# Mutating a minibinder against the FaeA/PapI family transcriptional regulator of Enterobacter roggenkampii

Target sequence: MEVLVLQPEKYKSNNTDIGKSEMHKRNIYEQLLNLCSPVIFPPPPYDLWVKTRDIADKCNISIYSARLYLLELESDGKIMCSHQIVNNSLRWYPKMQF

Starting binder sequence: QSEEEKQKEEQVAELAEFLESMSPEEREEFIRQQKENVKKAIKKLMKKAKGKKKEIEKLKESEEVAEAIMDEGMKLLKKRLERRKKAQQ

The predicted pose of the binder on its target:
């Protein structure tokens, strides 16, 4: 039996857009790491990388939002994108941390 | 030169540069850990690819490529270190 804990709303109902965006990016990055653990070099072939839908489902967000956050993570140098459609999806893999 | 061969050469060079930044002891541990991680990652992906013969073949090839790149990266590093050693004599 899980008890739902109602915390006082420390943050107003509309948190800053930067705070929500960063929370979603962090969660997405963590889920990608978990799905691909252990990360290897060189990466496996693209068709074995993670689909955008897999991330969206794990993070409980739309595929559209997931794609935008994943592109931001790639721009940040945290992950790689196939930059081509592989079996109906862009594909994602964490960038190995040297 | 094919695109695949060019990509392999780039990966080998990237690995060699990374290994060069490490001590000999760190290199040995990295290679050991990397080979172990490749086996774990491939095993995990094979579970997900159960019954998909084409994907299993790609996974076996990916494992072979990863080991070859480890070997070629160490080989390239040794060449660089020998050149540096001779230049200092």
């Amino acid at each position: 039996m899980e008890v739902l804990v109602l915390q006082p709303e420390k943050y107003k109902s509309n948190n800053t857009d930067i705070g929500k965006s960063e929370m979603h990016k962090r969660n997405i990055y963590e889920q990608l790491l978990n799905l691909c653990s252990p990360v290897i070099f060189p990466p496996p072939p693209y068709d074995l990388w993670v689909k955008t839908r897999d991330i969206a489902d794990k993070c409980n967000i739309s595929i559209y939002s997931a794609r935008l956050y994943l592109l931001e993570l790639e721009s940040d140098g945290k992950i790689m994108c196939s930059h081509q459609i592989v079996n109906n999806s862009l594909r994602w893999y964490p960038k190995m941390q040297f | 030169q094919s695109e695949e061969e060019k990509q392999k050469e780039e990966q080998v060079a990237e690995l060699a540069e990374f290994l060069e930044s490490m001590s000999p002891e760190e290199r040995e541990e990295f290679i050991r850990q990397q080979k172990e991680n490749v086996k774990k990652a491939i095993k995990k992906l094979m579970k997900k690819a159960k019954g998909k013969k084409k994907e299993i073949e790609k996974l076996k090839e990916s494992e072979e490529v990863a080991e070859a790149i480890m070997d070629e990266g160490m080989k390239l590093l040794k060449k660089r270190l020998e050149r540096r050693k001779k230049a200092q004599q």

All structures and binding outcomes here are computed predictions, not measurements.

## L45F

Binder L45, in helix 2, rests against target P44. What L45F is predicted to do to binding is leave it essentially as is. The ring keeps P44 and reaches target L48, so there appears to be room but no reward for it. The parent sequence stands.

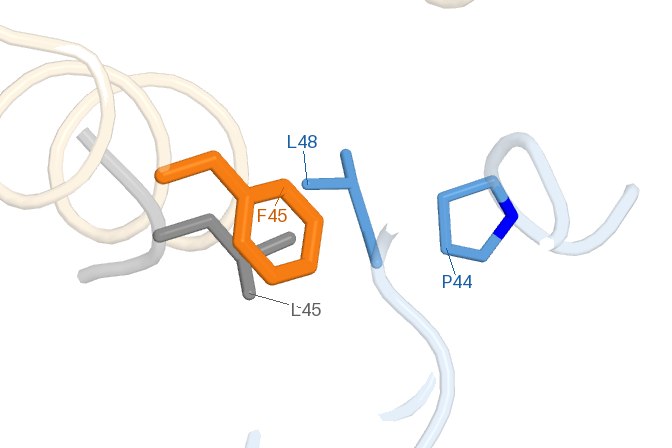
L45F beside target P44 and L48, with the old side chain gray, the new one orange and target residues blue. Here and below, any dashes link polar atoms that lie close in one sampled model; the text counts only contacts that most of the models share.

## F18M and L59H

Binder F18, in helix 1, touches target F98, and L59, in helix 3, touches target L48. Introduced together, F18M and L59H give a predicted affinity that is severely compromised. No reliable pose emerges. Polar histidine may suit a leucine contact poorly, but either mutation could be responsible, and both are dropped.

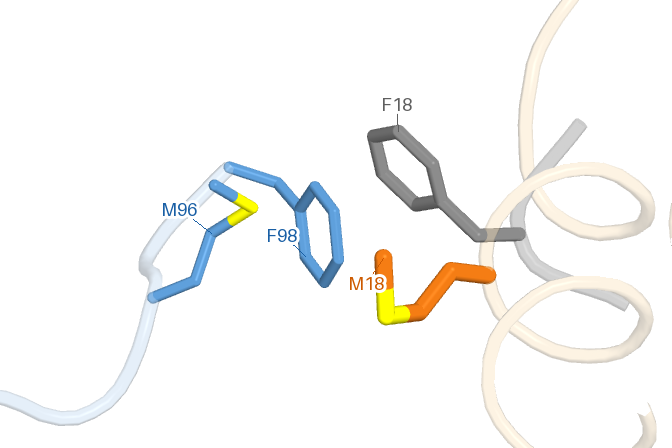
F18M with target M96 and F98.

## E14D and K40R

Binder E14 lies against target F41 and F98, and K40 against target P38. E14D with K40R renders the binder less potent at binding the modelled target. Arginine retains P38, while aspartate holds no stable contact. Its shorter reach is a plausible, unisolated cause. Neither is kept.

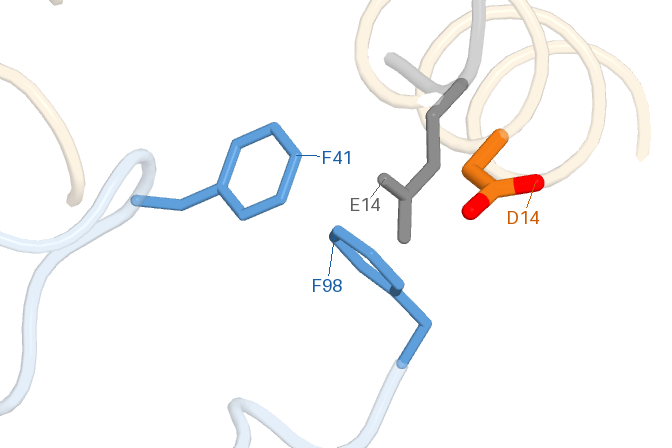
E14D with target F41 and F98.

## Q34I, V38I, E55Y and A66Y

Binder Q34 grazes target I40, F41 and M96, and E55 grazes target L48. Binder V38 meets target I40, and A66 meets target P42. In silico, this mutant's affinity falls far below the parent's. It has no dependable pose and is discarded. Tyrosine in place of a small alanine could crowd the interface, though the mutations cannot be separated.

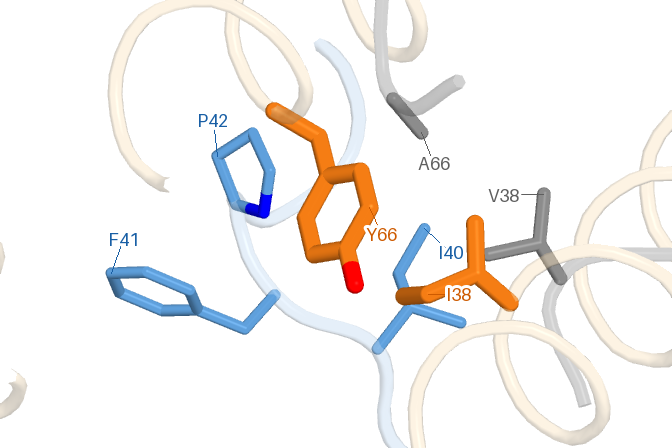
A66Y and V38I with target I40, F41 and P42.

## I69V

Binder I69, in helix 3, sits against target P42. What I69V is expected to do to binding is strengthen it. Valine keeps that contact with one carbon fewer, perhaps fitting the proline ring more comfortably, although the contacts alone do not explain the gain. This mutant becomes the parent sequence.

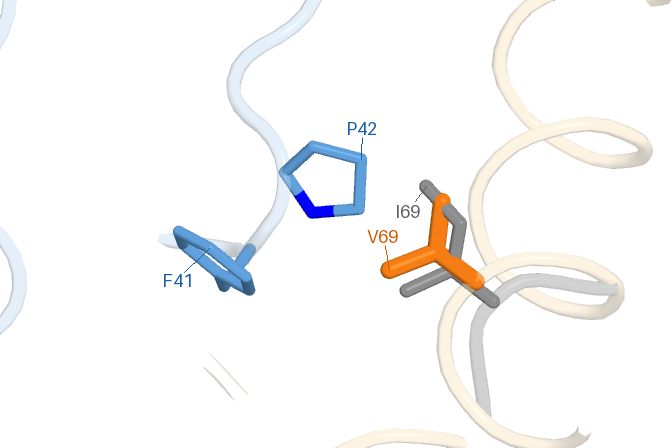
I69V with target F41 and P42.

## K44R and E55Q

Binder K44 hydrogen-bonds to the target backbone at N34, L35 and S37, while E55 has no stable partner. K44R with E55Q gives a computed affinity that is conserved. Arginine bonds to N34 and S37 only, glutamine touches target L48, and binder L15 leaves target F41. Gains and losses may cancel, and the parent is retained.

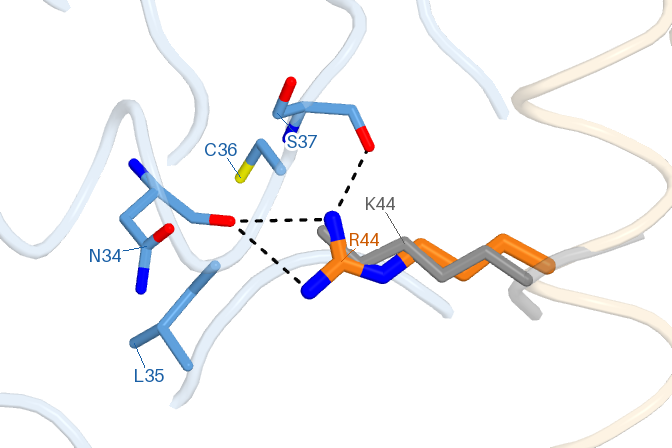
K44R with target N34, L35, C36 and S37.

## K40I and K58D

Binder K40 touches target P38, and K58 forms a salt bridge with target D47. K40I with K58D renders the binder more potent at binding, by prediction. Isoleucine offers P38 a nonpolar surface, and aspartate settles against target P45. Binder E14 gains target F98, and L45 gains target P44. Better packing may outweigh the lost bridge and the like charges of binder D58 and E55 near D47. Both mutations enter the parent sequence.

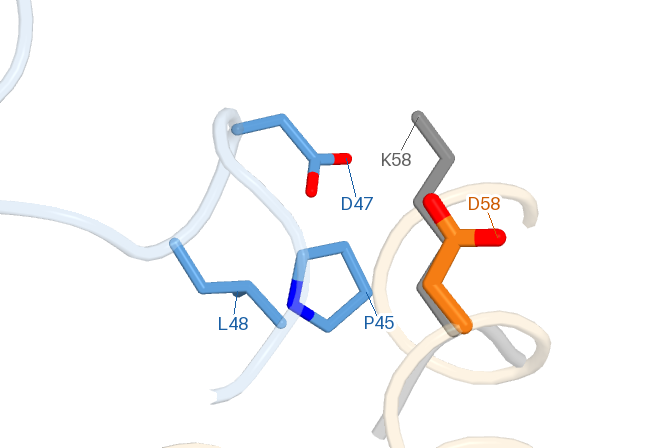
K58D with target P45, D47 and L48.

## F18H and Q34M

Binder F18 contacts target F98, and Q34 now hydrogen-bonds to the backbone of target F41. In silico, the double mutant's affinity is on par with the parent's. Histidine keeps F98, suggesting that phenylalanine is not essential, while methionine merely leans on F41. The pair is not adopted.

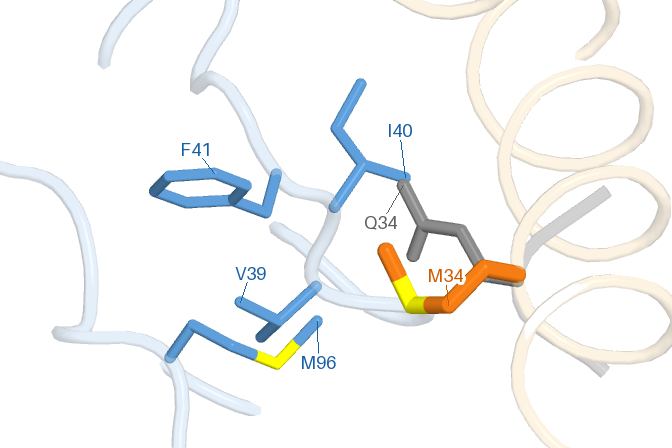
Q34M with target V39, I40, F41 and M96.

## E55D

Binder E55 touches target L48 and lies near the like charge of target D47. The predicted effect of E55D is to weaken binding. In this pose aspartate seems too short to hold L48, making no lasting contact. The parent keeps glutamate.

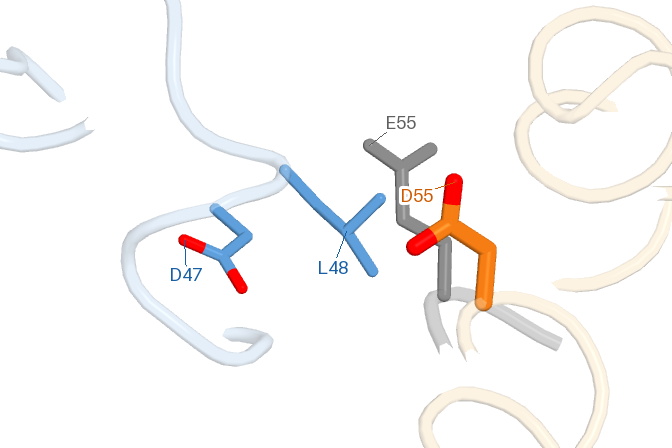
E55D with target D47 and L48.

## Q34M

Binder Q34 bonds to the backbone of target F41. Introduced alone, Q34M gives a modelled affinity that is compromised. Methionine touches target F41 and M96 but cannot replace the hydrogen bond, and binder F30, K44 and L45 lose contacts. The mutation is rejected, and the comparison suggests that F18H offset its cost earlier.

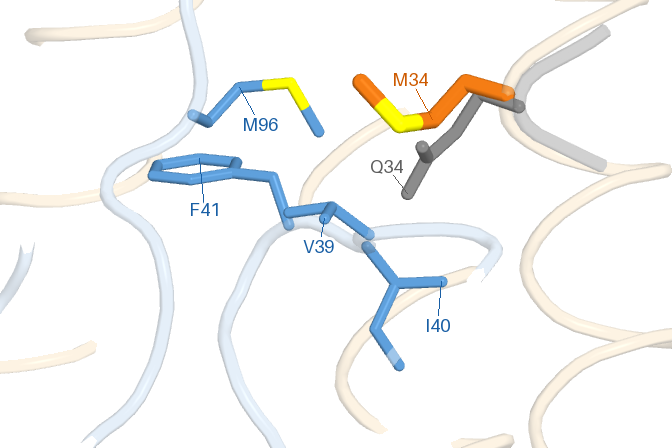
Q34M with target V39, I40, F41 and M96.

## E14W, Q34V, A41L and K44L

Binder E14 touches target F41 and F98, A41 touches target P38 and I40, and Q34 and K44 bond to the target backbone. These mutations render the binder far less potent at binding in the model. No credible pose is found, possibly because they remove hydrogen-bond donors while adding bulk. None is kept.

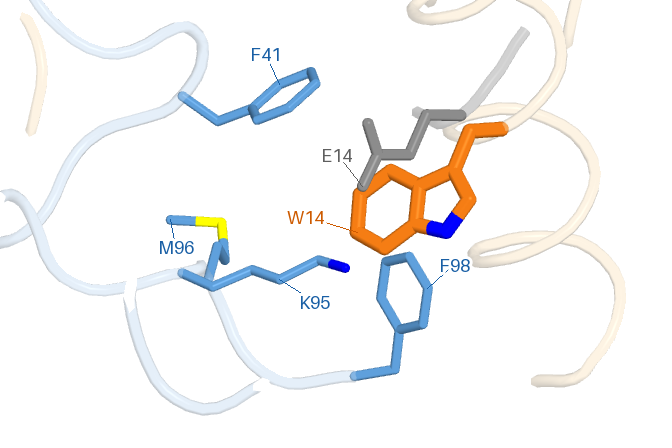
E14W, laid onto the parent's pose, with target F41, K95, M96 and F98.

## Q11K

Binder Q11, in helix 1, lies against target F41 and P42. In silico, the Q11K mutant's affinity matches the parent's. Lysine's aliphatic stem probably substitutes for glutamine's, since both contacts persist, although binder E14 loses target F98. The parent is unchanged.

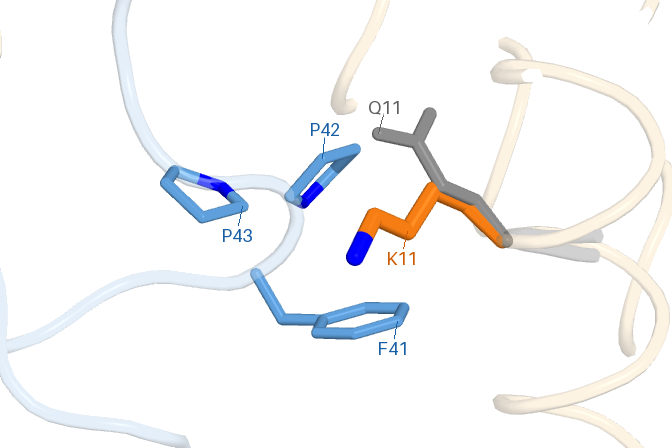
Q11K with target F41, P42 and P43.

## L45F

Binder L45 rests on target P44 in the current parent. What L45F is predicted to do to binding here is weaken it. The ring again reaches target L48, but binder E55 loses L48 and D58 loses target P45. It may displace neighbors that matter in this background, so leucine stays.

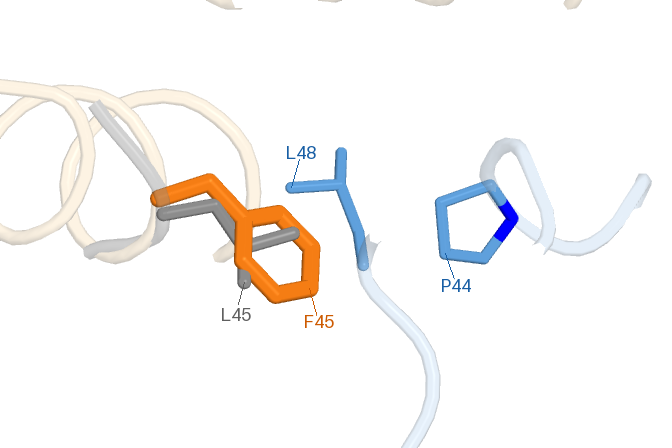
L45F with target P44 and L48.

## I40M

Binder I40 covers target P38. I40M gives an expected affinity that is reduced. Methionine keeps P38 and binder K44 regains the backbone of target N34, but binder E14, F30 and L45 lose contacts. Branched, less flexible isoleucine may seat the helix better, and it is retained.

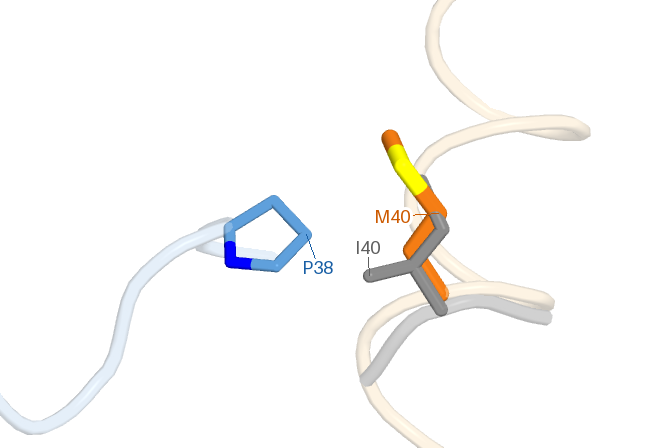
I40M with target P38.

## Q34W and S62V

Binder Q34 bonds to the backbone of target F41, and S62, in helix 3, touches target P45. Q34W with S62V renders the binder much less potent at binding, as modelled. In a different pose, tryptophan meets target I40 and P44 and bonds to the P42 backbone, while valine meets target D47 and L48. The added bulk may be incompatible with the old arrangement. Both are discarded.

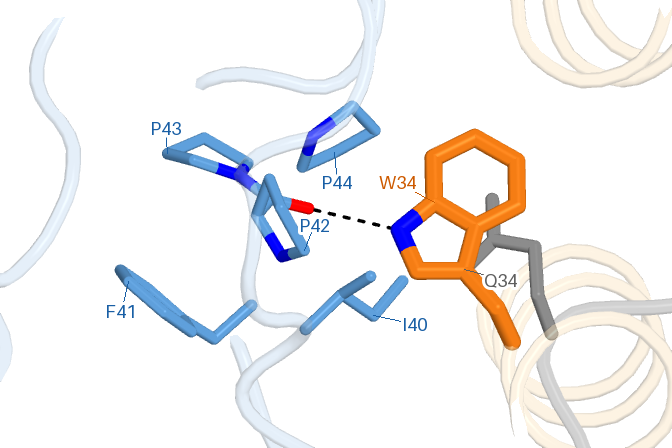
Q34W with target I40, F41, P42, P43 and P44, the parent laid onto the mutant's pose.

## F30V, Q34R, N37Y and A41E

In helix 2, binder F30 touches target M96, Q34 bonds to target F41, N37 touches target P38, and A41 touches target P38 and I40. In silico, this mutant's affinity declines steeply relative to the parent's. The binder docks differently. Arginine keeps the F41 bond and valine disengages, while tyrosine moves to target F41, P42, P43 and M96, and glutamate to target F98. Abandoning P38 may contribute. The set is dropped.

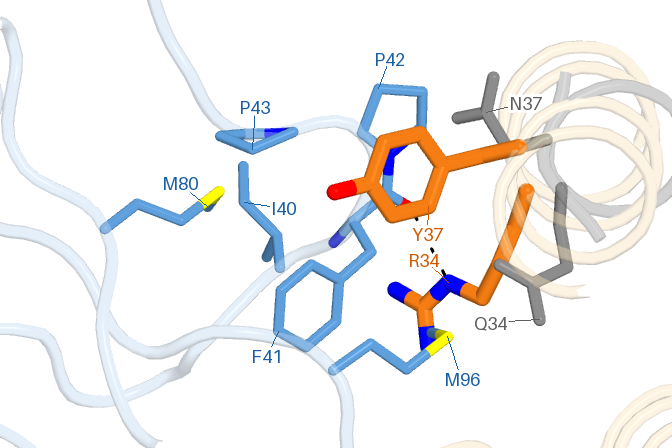
N37Y and Q34R with target I40, F41, P42, P43, M80 and M96, the parent laid onto the mutant's pose.

## E4M, Q11K, F18K and E55D

Binder E4 has no stable contact. Binder Q11 touches target F41 and P42, F18 touches target F98, and E55 touches target L48. Together, these mutations are predicted to strengthen binding. The pose shifts, and binder K11 touches target F41 and F98 and bonds to the M96 backbone. Binder K18 and D55 keep their predecessors' contacts, and M4 stays free. Binder Q7 gains F41, and E14 and L15 engage F98, while Q34 loses its backbone bond.

Neither Q11K nor E55D helps alone, so the gain may depend on the shifted pose. All four mutations enter the parent sequence.

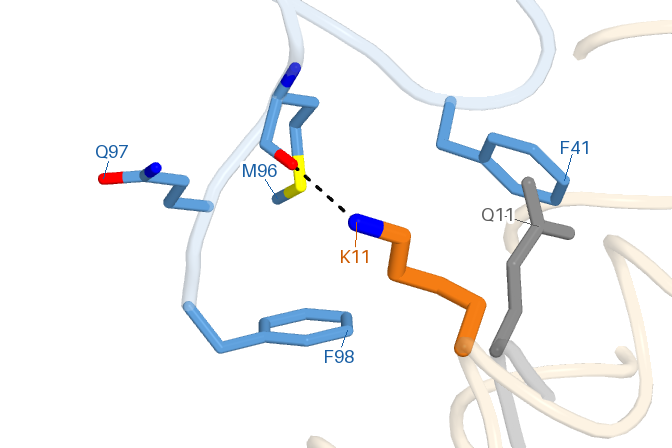
Q11K with target F41, M96, Q97 and F98, the parent laid onto the mutant's pose.

## K48E

Binder K48 lies against target L48 and hydrogen-bonds to its backbone. K48E gives a computed affinity that is conserved. Glutamate only brushes L48, but binder M70 gains target F98, which may compensate. The parent keeps lysine.

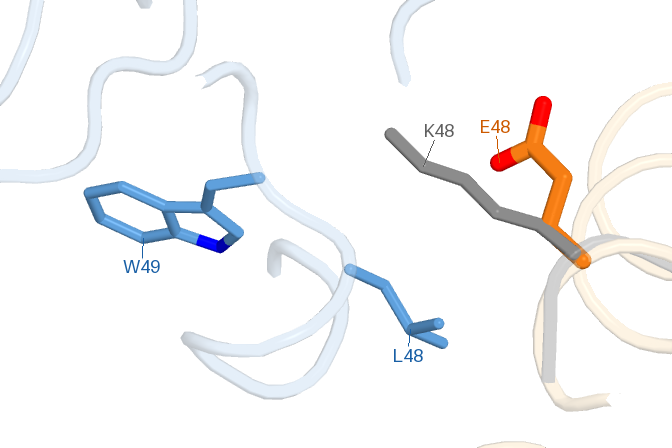
K48E with target L48 and W49.

## K8F, K11W, E14Y and L45H

Binder K8 grazes target F41, K11 and E14 bond to the target backbone at M96 and F98 respectively, and L45 touches target P44 and L48. These mutations render the binder far less potent at binding, by prediction. The pose shifts. Tryptophan touches target F41, P42 and P43, tyrosine touches target F41 and F98, histidine keeps only L48, and phenylalanine finds no stable partner. Aromatic packing apparently fails to repay the lost backbone bonds, though no single cause is isolated. None is adopted.

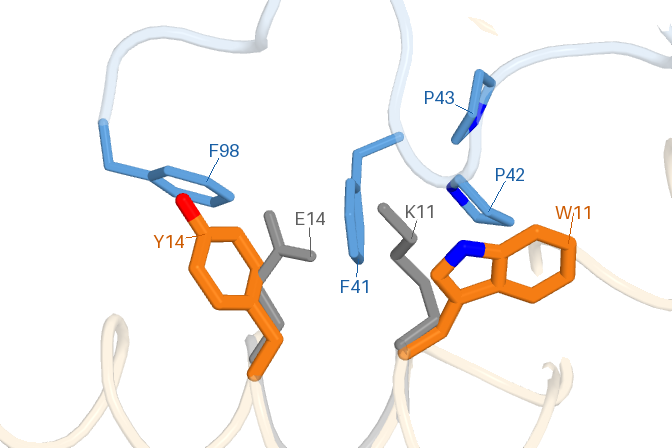
K11W and E14Y with target F41, P42, P43 and F98, the parent laid onto the mutant's pose.

## The final design

The best design carries E4M, Q11K, F18K, K40I, E55D, K58D and I69V. It is predicted to bind far better than the starting binder, with a confidently modelled interface.

Final sequence: QSEMEKQKEEKVAELAEKLESMSPEEREEFIRQQKENVKIAIKKLMKKAKGKKKDIEDLKESEEVAEAVMDEGMKLLKKRLERRKKAQQ

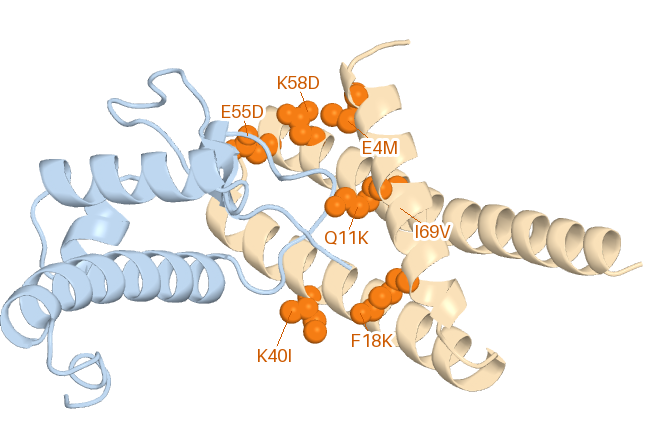
The final complex, with the target pale blue, the binder pale orange and side chains that differ from the start as orange spheres.

## What this target wants from a binder

The predictions favor modestly sized side chains against the target's proline-rich loop. Binder N37, I40 and A41 cover target P38, with isoleucine preferred to methionine at 40. Binder L45 and L59 cover target P44 and L48. Binder S62 and V65 meet target P42, and V69, preferred to isoleucine, ends up against target F41 and F98.

Around those two target rings, the models favor long side chains that both pack and hydrogen-bond, as binder K11 and E14 do. Binder K44 supplies a donor to the target backbone at L35 and S37. Charge matching near target D47 appears less decisive, since binder K52 forms a salt bridge there while D55 is tolerated nearby.

The predictions disfavor introducing several bulky residues at once, and giving up backbone hydrogen bonds merely to add hydrophobic surface. They also warn against assuming that an effect transfers between backgrounds, as L45F and E55D show.